Nanobody substitutions against a Rhodobacterales DUF6314 protein

The starting design is a 118-residue nanobody that meets its target, a DUF6314 domain-containing protein from Rhodobacterales, mainly through CDR2. All structures and binding outcomes here are computer predictions, not measurements.

Target sequence: MLTLADFAGTWRLHRTIEDHLGPPGRFEGVASLRPEGDGLRYREDGVLRLGDGPAMAAHRDYLWHHAGDLIEVRFPDGRPFHAFRPEGCAPGTDHPCGLDLYRVTYDVTAWPAWGTEWVVTGPAKDYRMRSAYRRA

Starting nanobody: EVQLVESGGGLVQPGGSLRLSCAASDYDESGNLMGWYRQAPGKGREFVAAIGDFLMIAYADSVKGRFTISRDNSKNTVYLQMNSLRAEDTAVYYCAALDNGFGIKFYWGQGTQVTVSS

Modelled complex:
């Protein structure tokens, strides 16, 4: 079972978005997990494209902490987002937001390559987002 | 029906700053991409900045480092802080909201004029 420290460092990131209600998306970039407080600060930077639209410089940030055997992921302001077990290929905790539901799976079976899959459903949402990470 | 009301436009000198606001009504459960587009005279509408699902933040290359988008969830309001303004930033700025995660169903505000002039 991996620990939080195993994720530290810099990762090449490729992401696809399969949207049933809109154009497909792609993101190429770099993710870093660097010590901050008693956890890690997750930061990704890259280029997002939706359908045939223009390239957009995009980023997002999270805070990662140990929560027993789990890794808890929070938004930058500290609000909870989800948690996952860094072992095998397993679902993390769901994230409900209003009428939307965000479901995640983490796959660390090919470590140090790892990935996530988000399935997002709601009255106006129906998409799947897959991210692949490799050491930079 | 989603309604978007922009404010904060005006006349400013090169190098100056403005802060745009966009208040949304009836834009509740779908918490989708909100952002800003702009249209200069004689040009098409172009993407400026957005914040959306997973708190992903995106900028056009031309404004990266000068503009900052932020969101106040309690007021259902998105802000665009525009610093180091240039004549090329002169445009009508439109607030936009998408009704689904990464889709293209847009709701638009009426626009607010930003003029950068010596």

Numbering is sequential along each chain, not by an antibody scheme, and residues belong to the binder unless marked as the target's.

In CDR2, Asp53 forms a salt bridge with target Lys125 and hydrogen bonds with target Tyr102 and Tyr127. Phe54 lies among target Arg60, Phe81, Tyr102, Trp118, Val120, Tyr127 and Met129, while Ile57 and Tyr59 pair backbone to backbone with a target strand. CDR1, CDR3 and the framework add further contacts. Each mutant is made from, and compared with, the best design so far, called the incumbent.

Q: Is binding up, down or flat after p.Phe54Val?

A: Sharply down, by prediction, so the starting design stays. Phe54 occupies a largely aromatic pocket, and with valine the binder has no reliable pose. The short, branched side chain probably cannot fill the space the ring leaves.

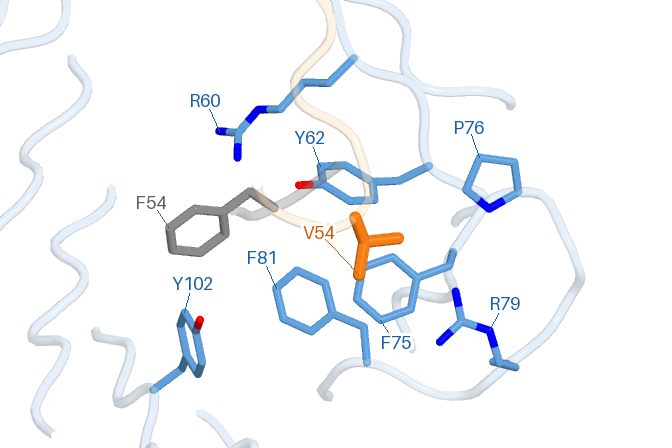
The p.Phe54Val mutant is overlaid on the earlier pose, with the old side chain gray, the new one orange and target residues, including Phe81 and Tyr102, blue. Each close-up shows one of several predicted models, with close polar atoms joined by dashes; the text counts only contacts that most of the models share.

Q: Is it worth combining p.Phe54Val, p.Asn100Gly and p.Gly103Leu?

A: Probably not; binding is predicted to fall steeply. In CDR3, Asn100 originally rests against target Ala124 and Lys125, and Gly103 grazes the loop around target Leu21. The mutant cannot be placed confidently, and the valine alone could account for that.

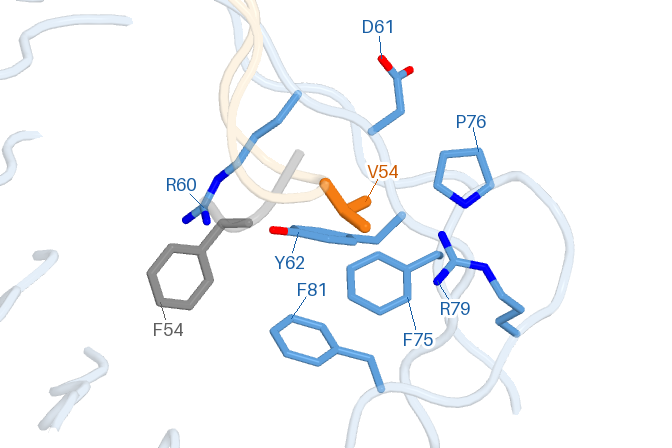
The p.Phe54Val site is superimposed on the earlier pose near target Arg60, Tyr62 and Phe81.

Q: Is p.Phe102Gln harmful or helpful?

A: Harmful, the prediction suggests. Phe102 in CDR3 lies against target Ile17, Leu50 and Tyr127. Glutamine trades that packing for a backbone hydrogen bond with target Leu21, apparently too little compensation for the lost hydrophobic contact.

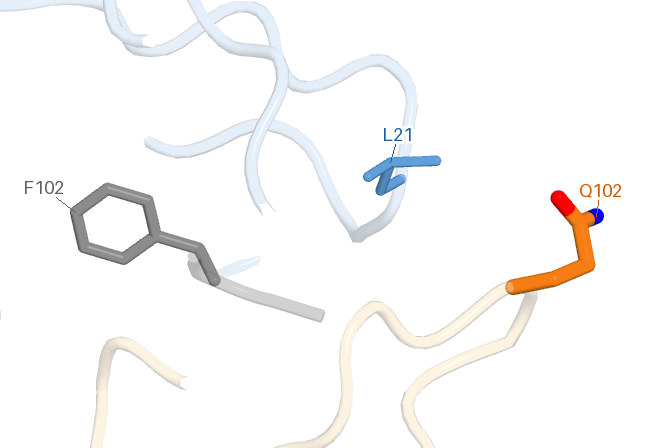
The p.Phe102Gln site appears beside target Leu21, with the old binder overlaid on the new pose.

Q: Does binding go up, go down or stay flat with p.Leu33Asp, p.Met56Leu and p.Ala58Val?

A: It is predicted to go up, and this mutant becomes the incumbent. Asp33 gives a previously unengaged CDR1 position a salt bridge to target Lys125. Leu56 keeps methionine's contacts with target Ala58 and Arg60 but exchanges target Phe27 for His59. Val58 reaches target Leu48 and Met56, where alanine met target Ala58. Charge pairing and fuller nonpolar packing could both contribute, but no substitution is tested alone.

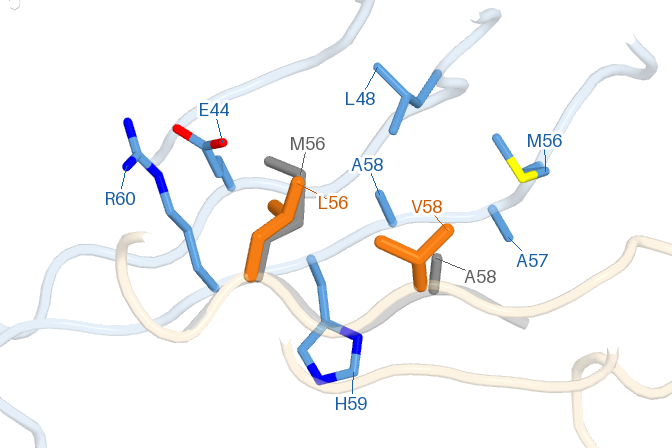
Substitutions p.Met56Leu and p.Ala58Val are shown with target Leu48, Met56, His59 and Arg60.

Q: Are p.Asp33Gln and p.Ile57Leu worth making?

A: Not for binding; little change is expected, and the incumbent stays. Leu57 preserves isoleucine's backbone bond and packing with target His59. Gln33 only brushes target Lys125, suggesting that the salt bridge from position 33 is dispensable.

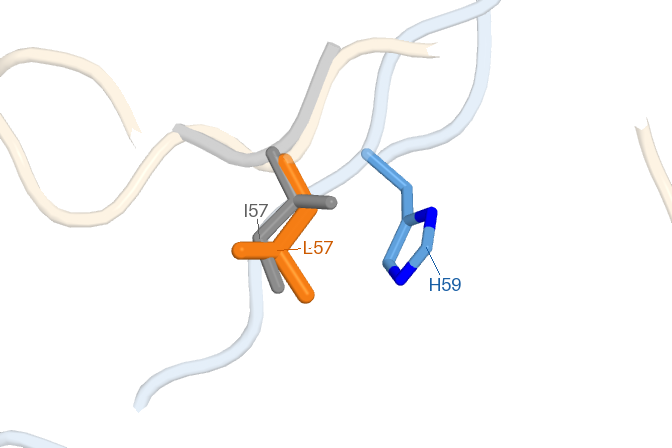
Substitution p.Ile57Leu is shown beside target His59.

Q: Is pairing p.Asp53Met with p.Phe54Ala harmful or helpful?

A: Very harmful, according to the model. Met53 touches target Ile17 and gains a backbone bond to target Arg60, but loses aspartate's salt bridge and tyrosine hydrogen bonds. Ala54 keeps a backbone bond to target Tyr62 yet packs only against target Phe81. Either loss could be costly.

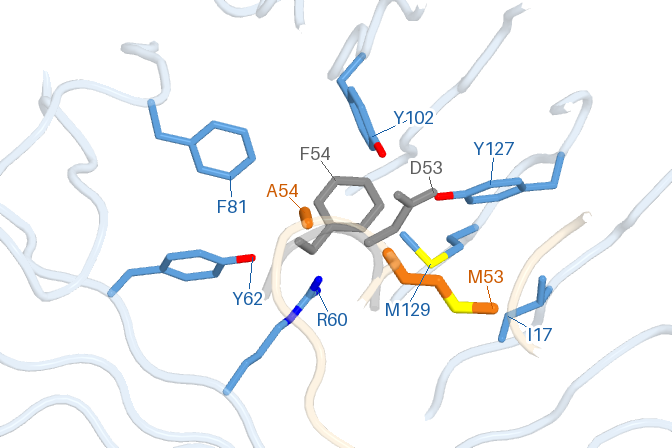
Substitutions p.Asp53Met and p.Phe54Ala appear among target Ile17, Phe81, Tyr102 and Tyr127.

Q: Up, down or flat: where do p.Asn32Ile, p.Phe54Asp and p.Ile104Ala take binding?

A: Far down, as modelled, with no dependable pose. Asn32 and Ile104 only skim the target in the incumbent, so the likeliest cause is placing a carboxylate in Phe54's hydrophobic pocket.

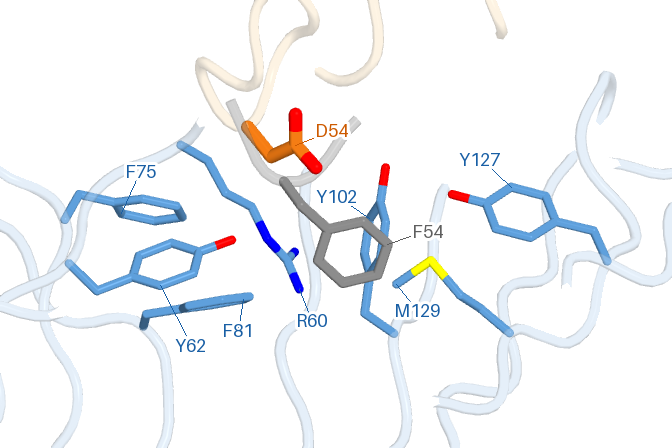
The p.Phe54Asp site is overlaid on the earlier pose among target Phe81, Tyr102 and Met129.

Q: Would p.Asp33Ser, p.Phe54Trp and p.Leu56Phe be worthwhile?

A: Probably not; a large drop in binding is predicted, and the pose is uncertain. Bigger rings may crowd Phe54's pocket or the target strand beneath Leu56, although their effects cannot be separated from removing Asp33's charge.

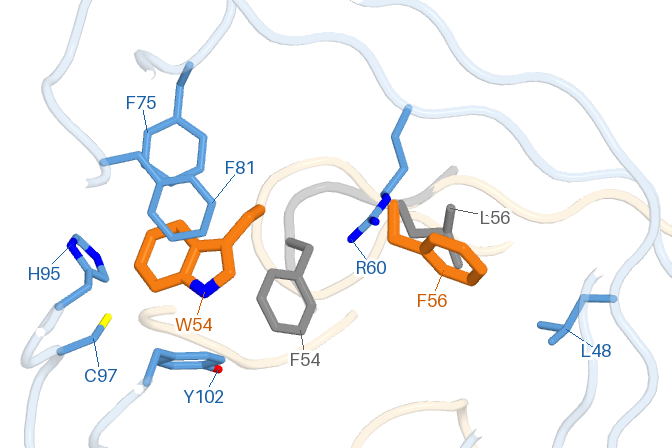
Substitutions p.Phe54Trp and p.Leu56Phe are drawn with target Leu48, Arg60, Phe81 and Tyr102.

Q: Do p.Phe54Val and p.Leu55Gly harm or help?

A: They harm predicted binding greatly, and no convincing pose emerges. Besides the loss of the pocket ring, glycine removes the side chain that leans on target Phe75 and may loosen CDR2.

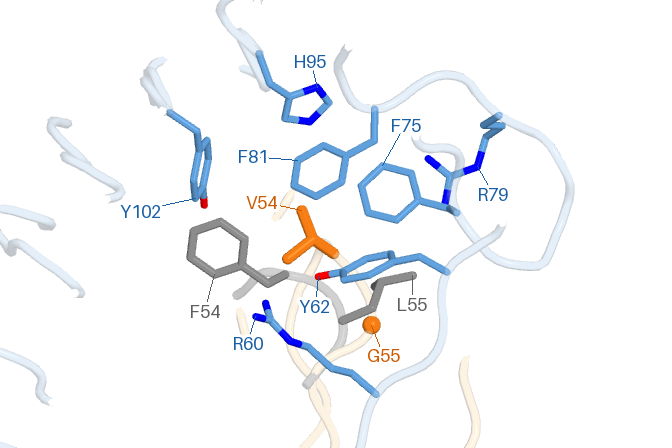
Substitutions p.Phe54Val and p.Leu55Gly are superimposed on the earlier pose near target Phe75 and Phe81.

Q: Is binding up, down or flat after p.Tyr59Phe and p.Ile104Leu?

A: Down, by prediction. Phe59 keeps the backbone bond to target Ala57 and adds contact with target His59, while Leu104 settles against target Pro23. However, Asp33's salt bridge and Asp53's packing with target Lys125 disappear, and Val58 leaves target Leu48. A shift across the interface may outweigh the local gains.

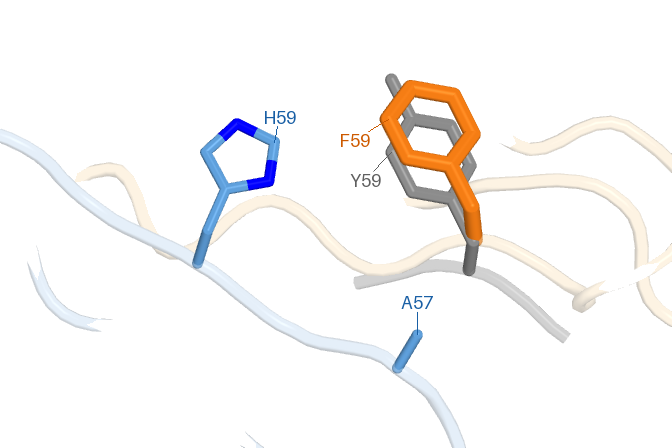
Substitution p.Tyr59Phe is shown with target Ala57 and His59.

Q: Is it worth trying p.Asp33Tyr with p.Leu55Phe?

A: Probably not; binding is predicted to fall sharply, with no trustworthy pose. Rings replace the partners of target Lys125 and Phe75. Since position 33 can apparently spare its charge, bulk at either site is the more plausible problem.

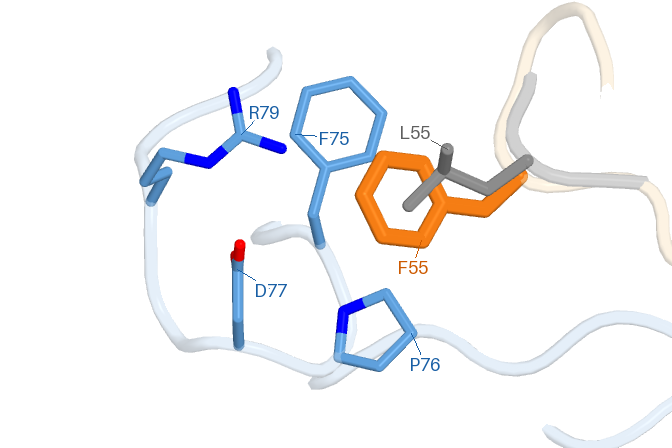
Substitution p.Leu55Phe appears near target Phe75, Pro76, Asp77 and Arg79.

Q: Are p.Tyr59Asn and p.Gly103Ala harmful or helpful?

A: Strongly harmful, the model suggests. Asn59 retains the backbone bond to target Ala57, and Ala103 merely grazes target Pro23, so local contacts explain little. Elsewhere, Asp33, Leu56 and Val58 lose contacts with target Lys125, His59 and Leu48, respectively, hinting at altered seating.

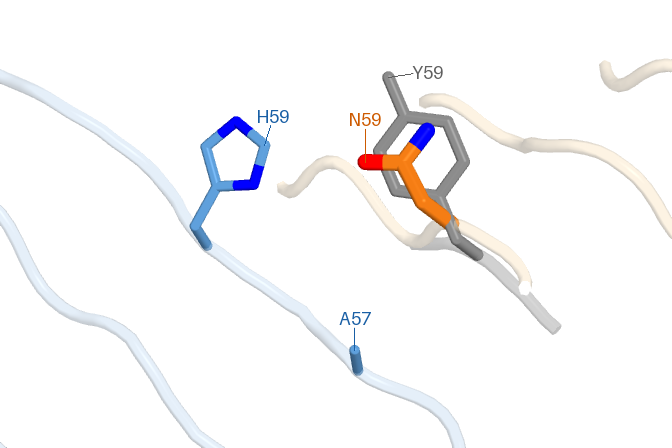
Substitution p.Tyr59Asn is drawn beside target Ala57 and His59.

Q: Does p.Ser30Glu send binding up or down, or leave it flat?

A: Predicted binding is about flat, so serine stays. Ser30 scarcely reaches target Cys97, whereas glutamate packs against it and forms a salt bridge with target Arg79. The cost of shedding water and ordering a flexible side chain may cancel the benefit.

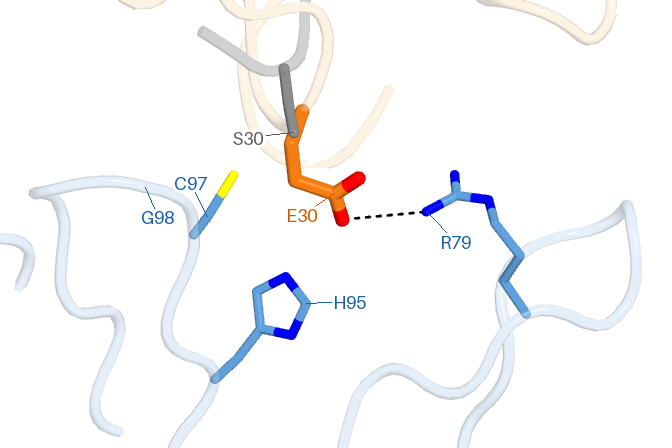
Substitution p.Ser30Glu is shown with target Arg79 and Cys97.

Q: Are p.Phe102Gln and p.Ile104Arg worth making together?

A: Probably, yes. A gain in binding is predicted, and both pass into the incumbent. Where isoleucine only brushed the target, Arg104 packs against target Ala124 and donates a hydrogen bond to its backbone, although Asp33's salt bridge is lost. Phe102 already lacks steady contact in this background, which may explain why glutamine is now tolerated. The contacts point to arginine without isolating its effect.

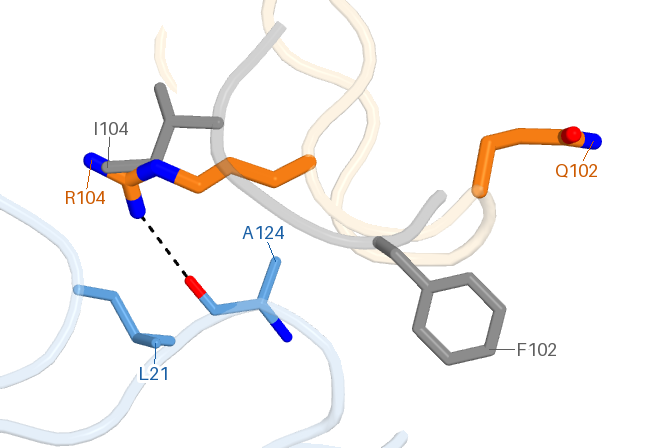
Substitutions p.Phe102Gln and p.Ile104Arg appear with target Leu21 and Ala124, with the old binder overlaid on the new pose.

Q: Do p.Phe54Glu, p.Leu56Met and p.Ile57Thr harm or help?

A: They are predicted to harm binding severely. Glu54 keeps the backbone bond to target Tyr62 but none of the pocket packing, and positions 56 and 57 stop packing against target His59. Asp53 loses its bond to target Tyr127 and approaches the like-charged target Asp100. Regaining Asp33's salt bridge seems small recompense.

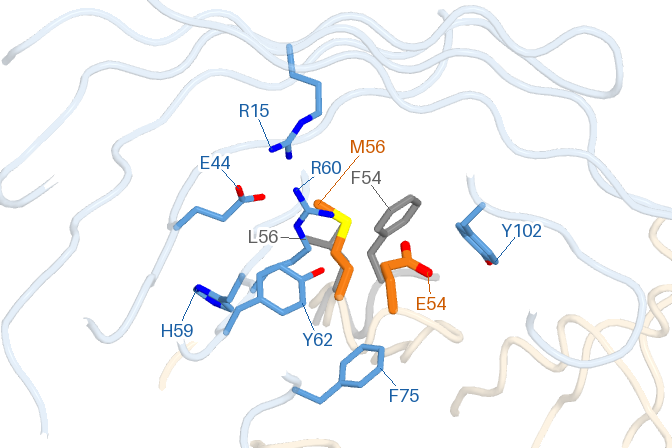
Substitutions p.Phe54Glu and p.Leu56Met are drawn among target His59, Arg60, Tyr62 and Tyr102.

Q: Is binding up, down or flat after p.Ile57Phe?

A: Up, by prediction, making this the incumbent. Phe57 retains the backbone bond and packing with target His59, and its flat ring may fit the histidine better. Leu55 also gains contact with target Pro76, and Asn100 hydrogen-bonds to target Asp100.

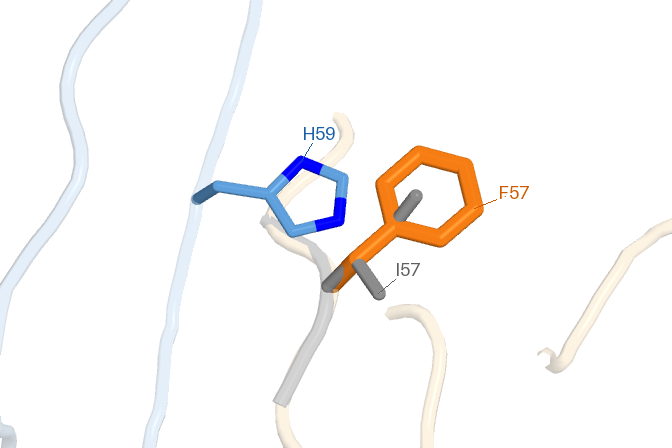
Substitution p.Ile57Phe is shown beside target His59.

The best design overall carries p.Leu33Asp, p.Met56Leu, p.Ile57Phe, p.Ala58Val, p.Phe102Gln and p.Ile104Arg. Its interface is confidently modelled, and its predicted binding is far better than the starting design's.

Final nanobody: EVQLVESGGGLVQPGGSLRLSCAASDYDESGNDMGWYRQAPGKGREFVAAIGDFLLFVYADSVKGRFTISRDNSKNTVYLQMNSLRAEDTAVYYCAALDNGQGRKFYWGQGTQVTVSS

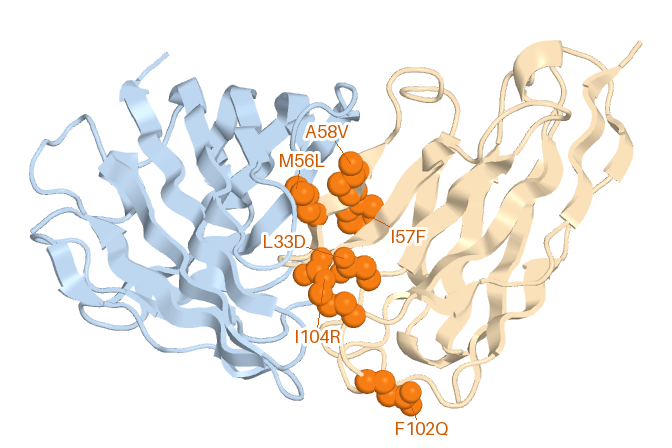
The final complex shows the target in pale blue and the binder in pale orange, with side chains that differ from the start as orange spheres.

The predictions favor an interface built on CDR2, with phenylalanine at 54 filling the target's aromatic pocket. Every mutant with a smaller, charged or larger residue there fares far worse, though only valine is tested alone. Beside it, they favor keeping Asp53 for target Lys125, Tyr102 and Tyr127, and Leu55 for target Phe75. Along the target strand, the preferred arrangement combines backbone pairing with aliphatic side chains at 56 and 58, phenylalanine at 57 and tyrosine at 59. In CDR3, it includes Arg104, which finally lies against target Leu21 and Ala124 and bonds to the former's backbone. Extra CDR1 salt bridges appear to add little, while replacing Phe54, or otherwise disturbing how CDR2 sits, is best avoided.